The target is a GIY-YIG nuclease family protein from Paenibacillaceae. Its site is a helical surface with flanking loops, and the binder is a nanobody. All structures and binding changes here come from computation, not experiment.

Target sequence: MSILRGALQAYAQSFRPMGVYQIRNVKNGKILVLGSMDLTGARNRLSFMQQSNLNSIHELQSDWKIYGGDSFVFEELDLIKPREETMNDSSELNEYQQEVDALLELWIEKLEPFGDKGYNKPKRK

Starting nanobody: DVQLVESGGGLVQPGGSLRLSCAASGFTISDVYMGWFRQAPGKEREFIGSISGPIATTFYAVSEKGRFTISRDNSKNTLYLQMNSLRPEDTAVYYCAALVSVGGEQTLYWGQGTLVTVSS

The predicted pose of the binder on its target:
């Protein structure tokens, strides 16, 4: 009898990794840095686009045509550690979204994925 | 065996509505990345939208703004596309697709398609 096993099972069923990732073009080294509340879904989205050869990420459109979808790789940059609570409350989801957004801004400042270094667009002045 | 079977296509008048179904077998859809695509005669296949994850997070191509809704019914293992305000340019064969893990690798599976004709 283990409340810990039941809680771990519920946690696994209700939680998916969140954080910051990049999509890197291995042909030219350019990166697109993004945040996600569902890194598993984000990884699967890239695979879905590659296997269908139908890119839905606007920033990648030109180089997708030039280099092909297989030139892009998914790389995790940072994870947000879950609190012990599940993500089934809308206020908790908003807090995690804010954490993802903040972490993304830090990684964008660090990596500067603009112009010849990447696909991100600078913020409006 | 993984199979996807679309249904619900047909002839509909402009401004009408139609709901397409994609019945899945050989896997459980509740945690699978799935999407809808279409291909009009003589044109390239285009992405409509996708759904994934336990909470059914949806994403739509910009061109389908507000007219199409993707949903699923896990108890029937079926994906849906609700299409409203249909126009003649929506005439196409509509496909569902799913990214399913087989042997430790994720592979994209396609349905055979269902024809939607929007004509007066």
């Amino acid at each position: 009898m283990s409340i810990l096993r039941g809680a771990l099972q519920a946690y696994a069923q209700s939680f998916r990794p969140m954080g910051v990732y990049q999509i890197r073009n291995v042909k030219n080294g350019k990166i697109l840095v993004l945040g996600s509340m569902d890194l598993t879904g984000a990884r699967n989205r890239l695979s879905f686009m590659q296997q269908s050869n139908l890119n839905s990420i606007h920033e990648l459109q030109s180089d997708w045509k030039i280099y092909g979808g297989d030139s892009f790789v998914f790389e995790e940059l940072d994870l947000i550690k879950p609190r012990e609570e599940t993500m089934n409350d809308s206020s908790e989801l908003n807090e995690y979204q804010q954490e993802v957004d903040a972490l993304l801004e830090l990684w964008i400042e660090k990596l500067e994925p603009f112009g010849d270094k990447g696909y991100n667009k600078p913020k409006r002045k | 065996d993984v199979q996807l079977v679309e249904s619900g296509g047909g002839l509909v008048q402009p401004g009408g509505s139609l709901r397409l179904s994609c019945a899945a077998s050989g896997f459980t859809i509740s945690d699978v990345y799935m999407g809808w695509f279409r291909q009009a005669p003589g044109k390239e296949r285009e992405f409509i939208g996708s759904i994934s994850g336990p909470i059914a997070t949806t994403f739509y191509a910009v061109s389908e703004k507000g007219r199409f809704t993707i949903s699923r019914d896990n108890s029937k293992n079926t994906l849906y596309l609700q299409m409203n305000s249909l126009r003649p340019e929506d005439t196409a064969v509509y496909y569902c697709a799913a990214l399913v893990s087989v042997g430790g690798e994720q592979t994209l599976y396609w349905g055979q398609g269902t024809l939607v004709t929007v004509s007066s």

Numbering runs sequentially along each chain, without an antibody scheme. The target's helix presents G41, A42, N44, R45, S47, F48, Q51 and S52, and its loops add R16, D38, L54 and S56. Each mutant is built on the incumbent, the best design so far, and compared with it.

## Mutant 1

What does I29->V, a shorter side chain in CDR1, do?

Result: Predicted affinity rises, and this mutant becomes the incumbent. Neither residue contacts the target steadily. Elsewhere, binder I55 gains packing against target R16 and D38, while binder D31 loses its salt bridge to R16. The effect is probably indirect, through how the loops settle.

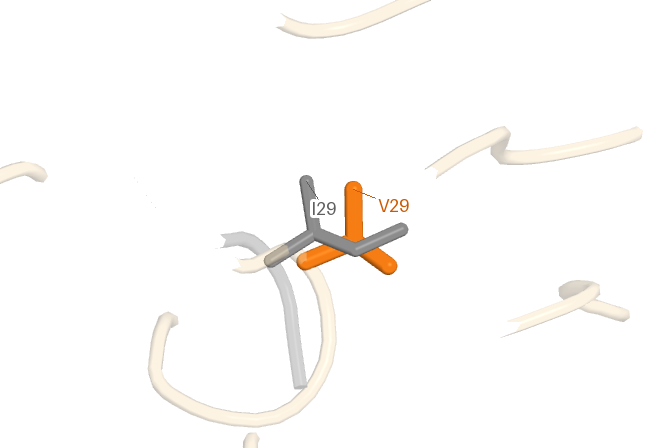
I29->V has no target residue near enough to draw; close-ups show old side chains in gray, new ones in orange and target residues in blue. These views use one predicted model apiece and draw its polar contacts as dashes; some don't hold up in repeat predictions, and the text doesn't count them.

## Mutant 2

How does Y33->F/Q106->L, in CDR1 and CDR3, fare?

Result: Predicted affinity falls. Binder F33 keeps tyrosine's packing against target N44, R45 and F48 but lacks its hydroxyl. Binder L106 retains the backbone hydrogen bond to target Q51 and loses glutamine's bond to N44. This pair alone cannot assign the cost.

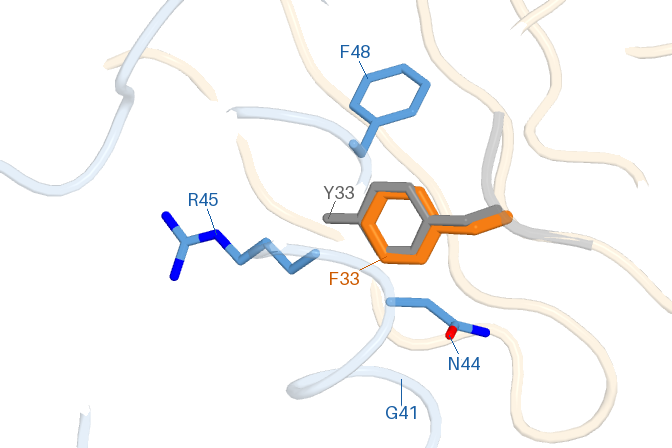
Y33->F beside target G41, N44, R45 and F48.

## Mutant 3

What follows from I55->N in CDR2?

Result: Predicted affinity falls sharply. Isoleucine rests against target R16 and D38, whereas asparagine finds no lasting partner. A polar amide may be costly at the edge of the interface if it gains no hydrogen bond.

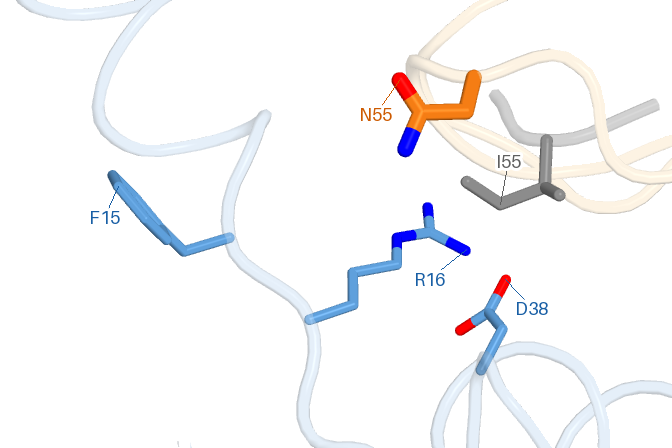
I55->N near target F15, R16 and D38.

## Mutant 4

What does Y33->F do alone?

Result: There is a large fall in predicted affinity. Tyrosine lies against target N44, R45 and F48, but the mutant cannot be placed reliably. The hydroxyl therefore seems important, though it has no identified bonding partner. The contacts do not explain why mutant 2 suffers less.

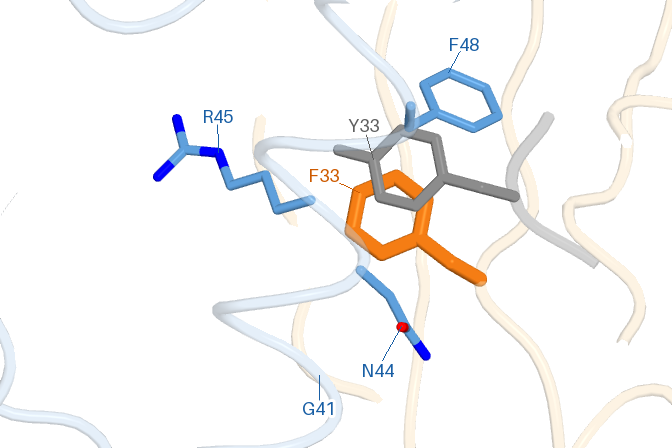
Y33->F with target G41, N44, R45 and F48.

## Mutant 5

How does CDR3 respond to L99->H?

Result: Predicted affinity drops steeply. Leucine packs against target N44 and S47; with histidine, the modelled complex is too uncertain to read. A rigid, polar ring may fit poorly against this part of the helix.

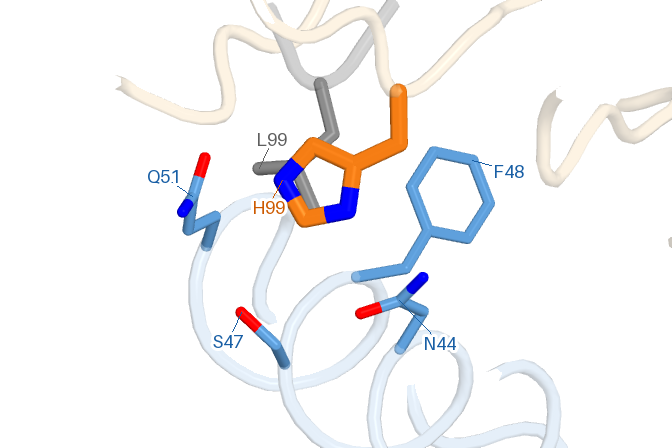
L99->H beside target N44, S47, F48 and Q51.

## Mutant 6

What about L99->N?

Result: Again, predicted affinity falls far, and no dependable binding arrangement emerges. Asparagine is close to leucine in size, so the two substitutions together suggest that the spot beside target N44 and S47 needs a nonpolar side chain.

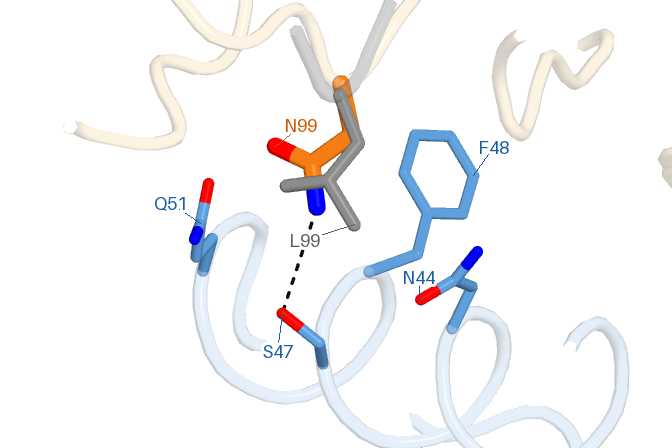
L99->N beside target N44, S47, F48 and Q51.

## Mutant 7

What happens with S52->Y in the binder's CDR2?

Result: Predicted affinity declines. Serine's hydrogen bond to target D38 gives way to tyrosine packing against target G41. Binder F59 gains contact with target S56, but binder I55 loses its packing against target R16 and D38. The bulky ring may displace the loop.

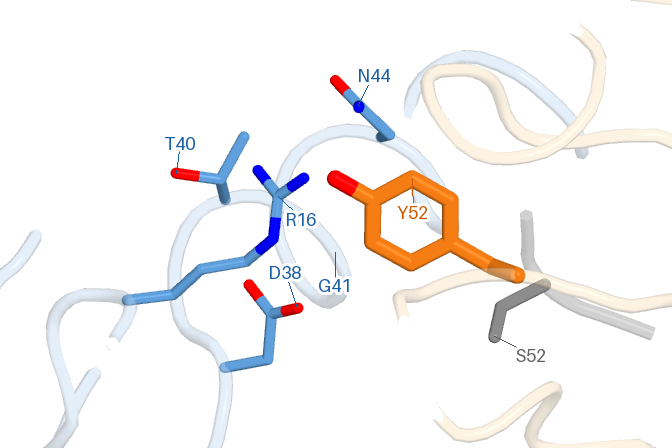
S52->Y among target R16, D38, T40, G41 and N44.

## Mutant 8

What comes of I55->G, which removes a CDR2 side chain?

Result: Predicted affinity rises, and G55 joins V29 in the incumbent. Glycine only grazes target R16 and D38, so isoleucine's packing there appears dispensable. Glycine may allow a more relaxed turn, and the trouble with asparagine probably goes beyond lost contact.

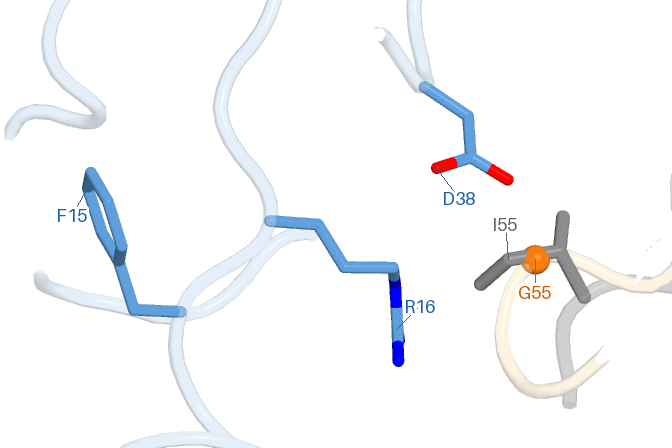
I55->G near target F15, R16 and D38.

## Mutant 9

How does Q106->L in CDR3 fare by itself?

Result: Predicted affinity is essentially unchanged, and the incumbent stays. The hydrogen bond to target N44 disappears, while the backbone bond to target Q51 persists. The side-chain bond seems to add little, perhaps because water competes for it.

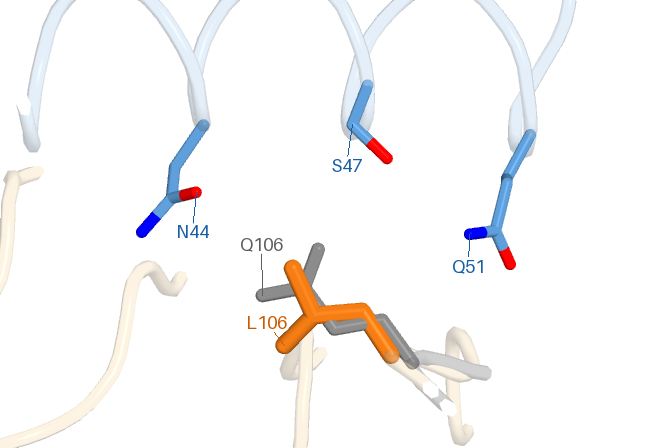
Q106->L beside target N44, S47 and Q51.

## Mutant 10

What does the binder pair S52->T/Q106->L do?

Result: Predicted affinity falls. Threonine, like serine in this incumbent, only brushes target D38 and G41. Binder L106 again keeps just the backbone bond to target Q51, and binder L99 loses contact with target S47. Since Q106->L alone is neutral, threonine's extra methyl group is the likely cause, alone or in combination.

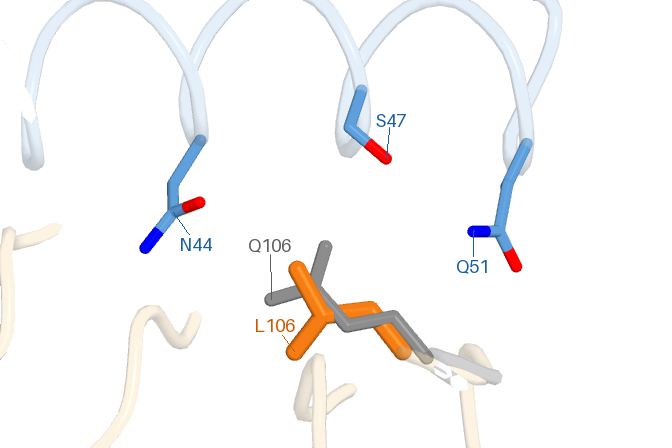
Q106->L with target N44, S47 and Q51.

## Mutant 11

How does P54->N in CDR2 turn out?

Result: It lowers predicted affinity. Proline sits against target R16, whereas asparagine makes only glancing contact with R16 and D38. The proline ring may both supply a packing surface and hold the loop in shape.

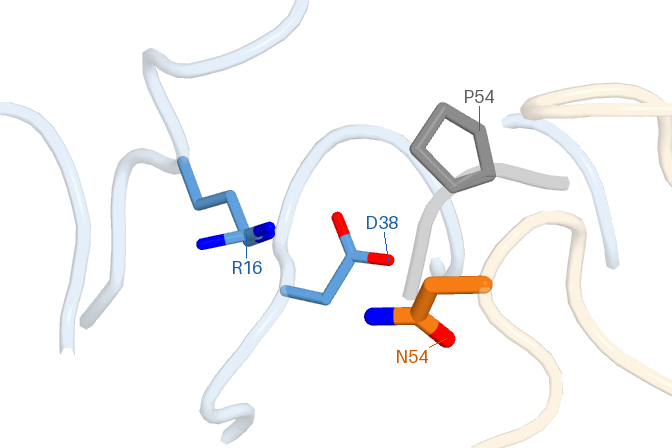
P54->N near target R16 and D38.

## Mutant 12

What is the effect of Y33->E/G55->I, in CDR1 and CDR2?

Result: Predicted affinity falls heavily, and the binder has no trustworthy placement. Glutamate removes the ring that meets target N44, R45 and F48, while isoleucine undoes the favorable glycine near target R16 and D38. Both may contribute.

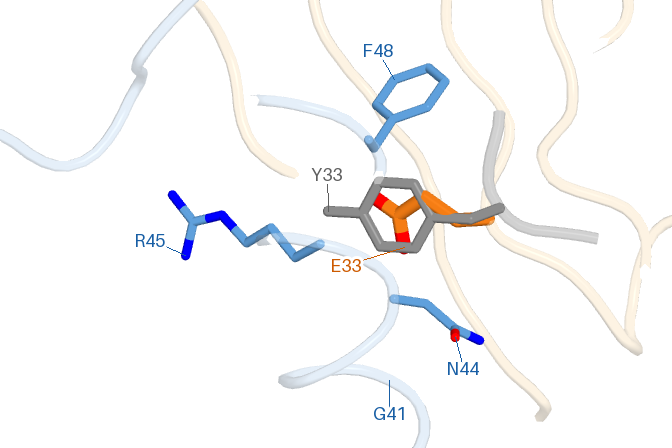
Y33->E beside target G41, N44, R45 and F48.

## Mutant 13

Where does T107->M in CDR3 lead?

Result: Predicted affinity ends up far lower. Threonine skims target Q51, but methionine packs against target D38, with the nanobody docked differently. That contact probably reflects the rearrangement and is no simple addition to the old interface.

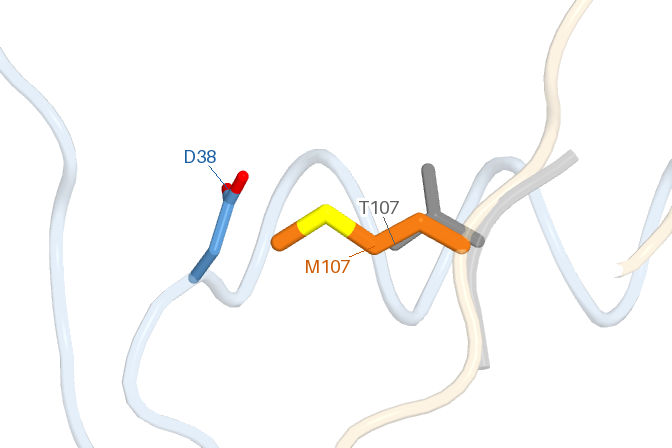
T107->M near target D38, with the old binder laid onto the new pose.

## Mutant 14

What does Y33->N/G35->E do in CDR1?

Result: A steep fall in predicted affinity follows. Binder N33 hydrogen-bonds to the backbone of target G41 and still meets N44, but gives up target R45 and F48. Binder E35 presses against F48, which glycine hardly reaches, and framework residues F37 and W110 lose contact with target S52. Losing the ring and putting a charge beside F48 could each hurt.

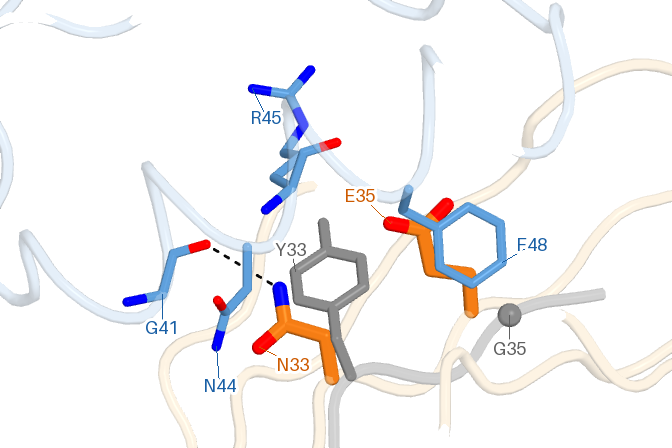
Y33->N/G35->E with target G41, N44, R45 and F48.

## Mutant 15

How does F59->W/E105->K, in CDR2 and CDR3, compare?

Result: Predicted affinity rises, and both mutations are kept. Tryptophan retains phenylalanine's packing against target R45 and extends to G41, while binder T57 gains packing and a hydrogen bond with target D38. Neither residue at binder position 105 has a steady contact. The larger ring is a plausible cause, but the charge reversal could act at a distance, and neither is tested alone.

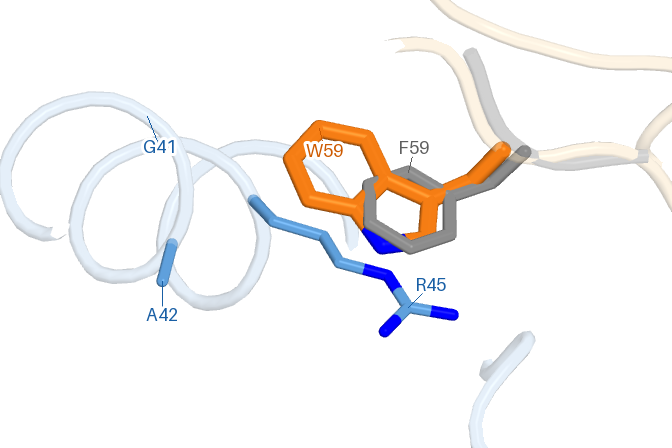
F59->W beside target G41, A42 and R45.

## The overall best

Mutant 15 ranks highest. It carries I29->V/I55->G/F59->W/E105->K, has a confidently modelled interface and stands far above the start in predicted affinity.

Final nanobody: DVQLVESGGGLVQPGGSLRLSCAASGFTVSDVYMGWFRQAPGKEREFIGSISGPGATTWYAVSEKGRFTISRDNSKNTLYLQMNSLRPEDTAVYYCAALVSVGGKQTLYWGQGTLVTVSS

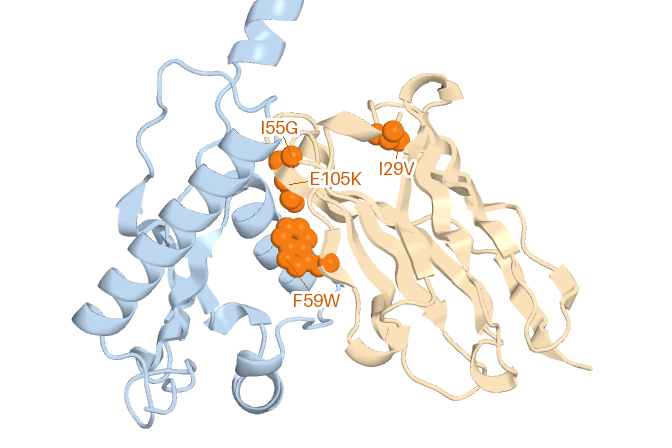
The final complex, with the target pale blue, the binder pale orange and side chains that differ from the start as orange spheres.

## What does this target want from a binder?

The predictions favor aromatic and nonpolar cover around target F48, supplied by binder Y33, F37, A97, L99 and L108. Tyrosine at 33 and leucine at 99 outperform every replacement tried. The backbones of binder Q106 and L108 hydrogen-bond to target Q51, and framework R45, F47 and W110 meet target L54, S56 and S52, respectively.

In CDR2, they favor small hydroxyl-bearing residues, S52 and T57, bonding to target D38, with proline at 54 and glycine at 55. Binder W59 covers target G41 and R45, though its support comes only together with binder K105. Away from the interface, valine is preferred to isoleucine at binder position 29.

The predictions disfavor removing the hydroxyl or ring of binder Y33, polar residues at 99, added bulk at 52, asparagine at 54 or 55, and methionine at 107.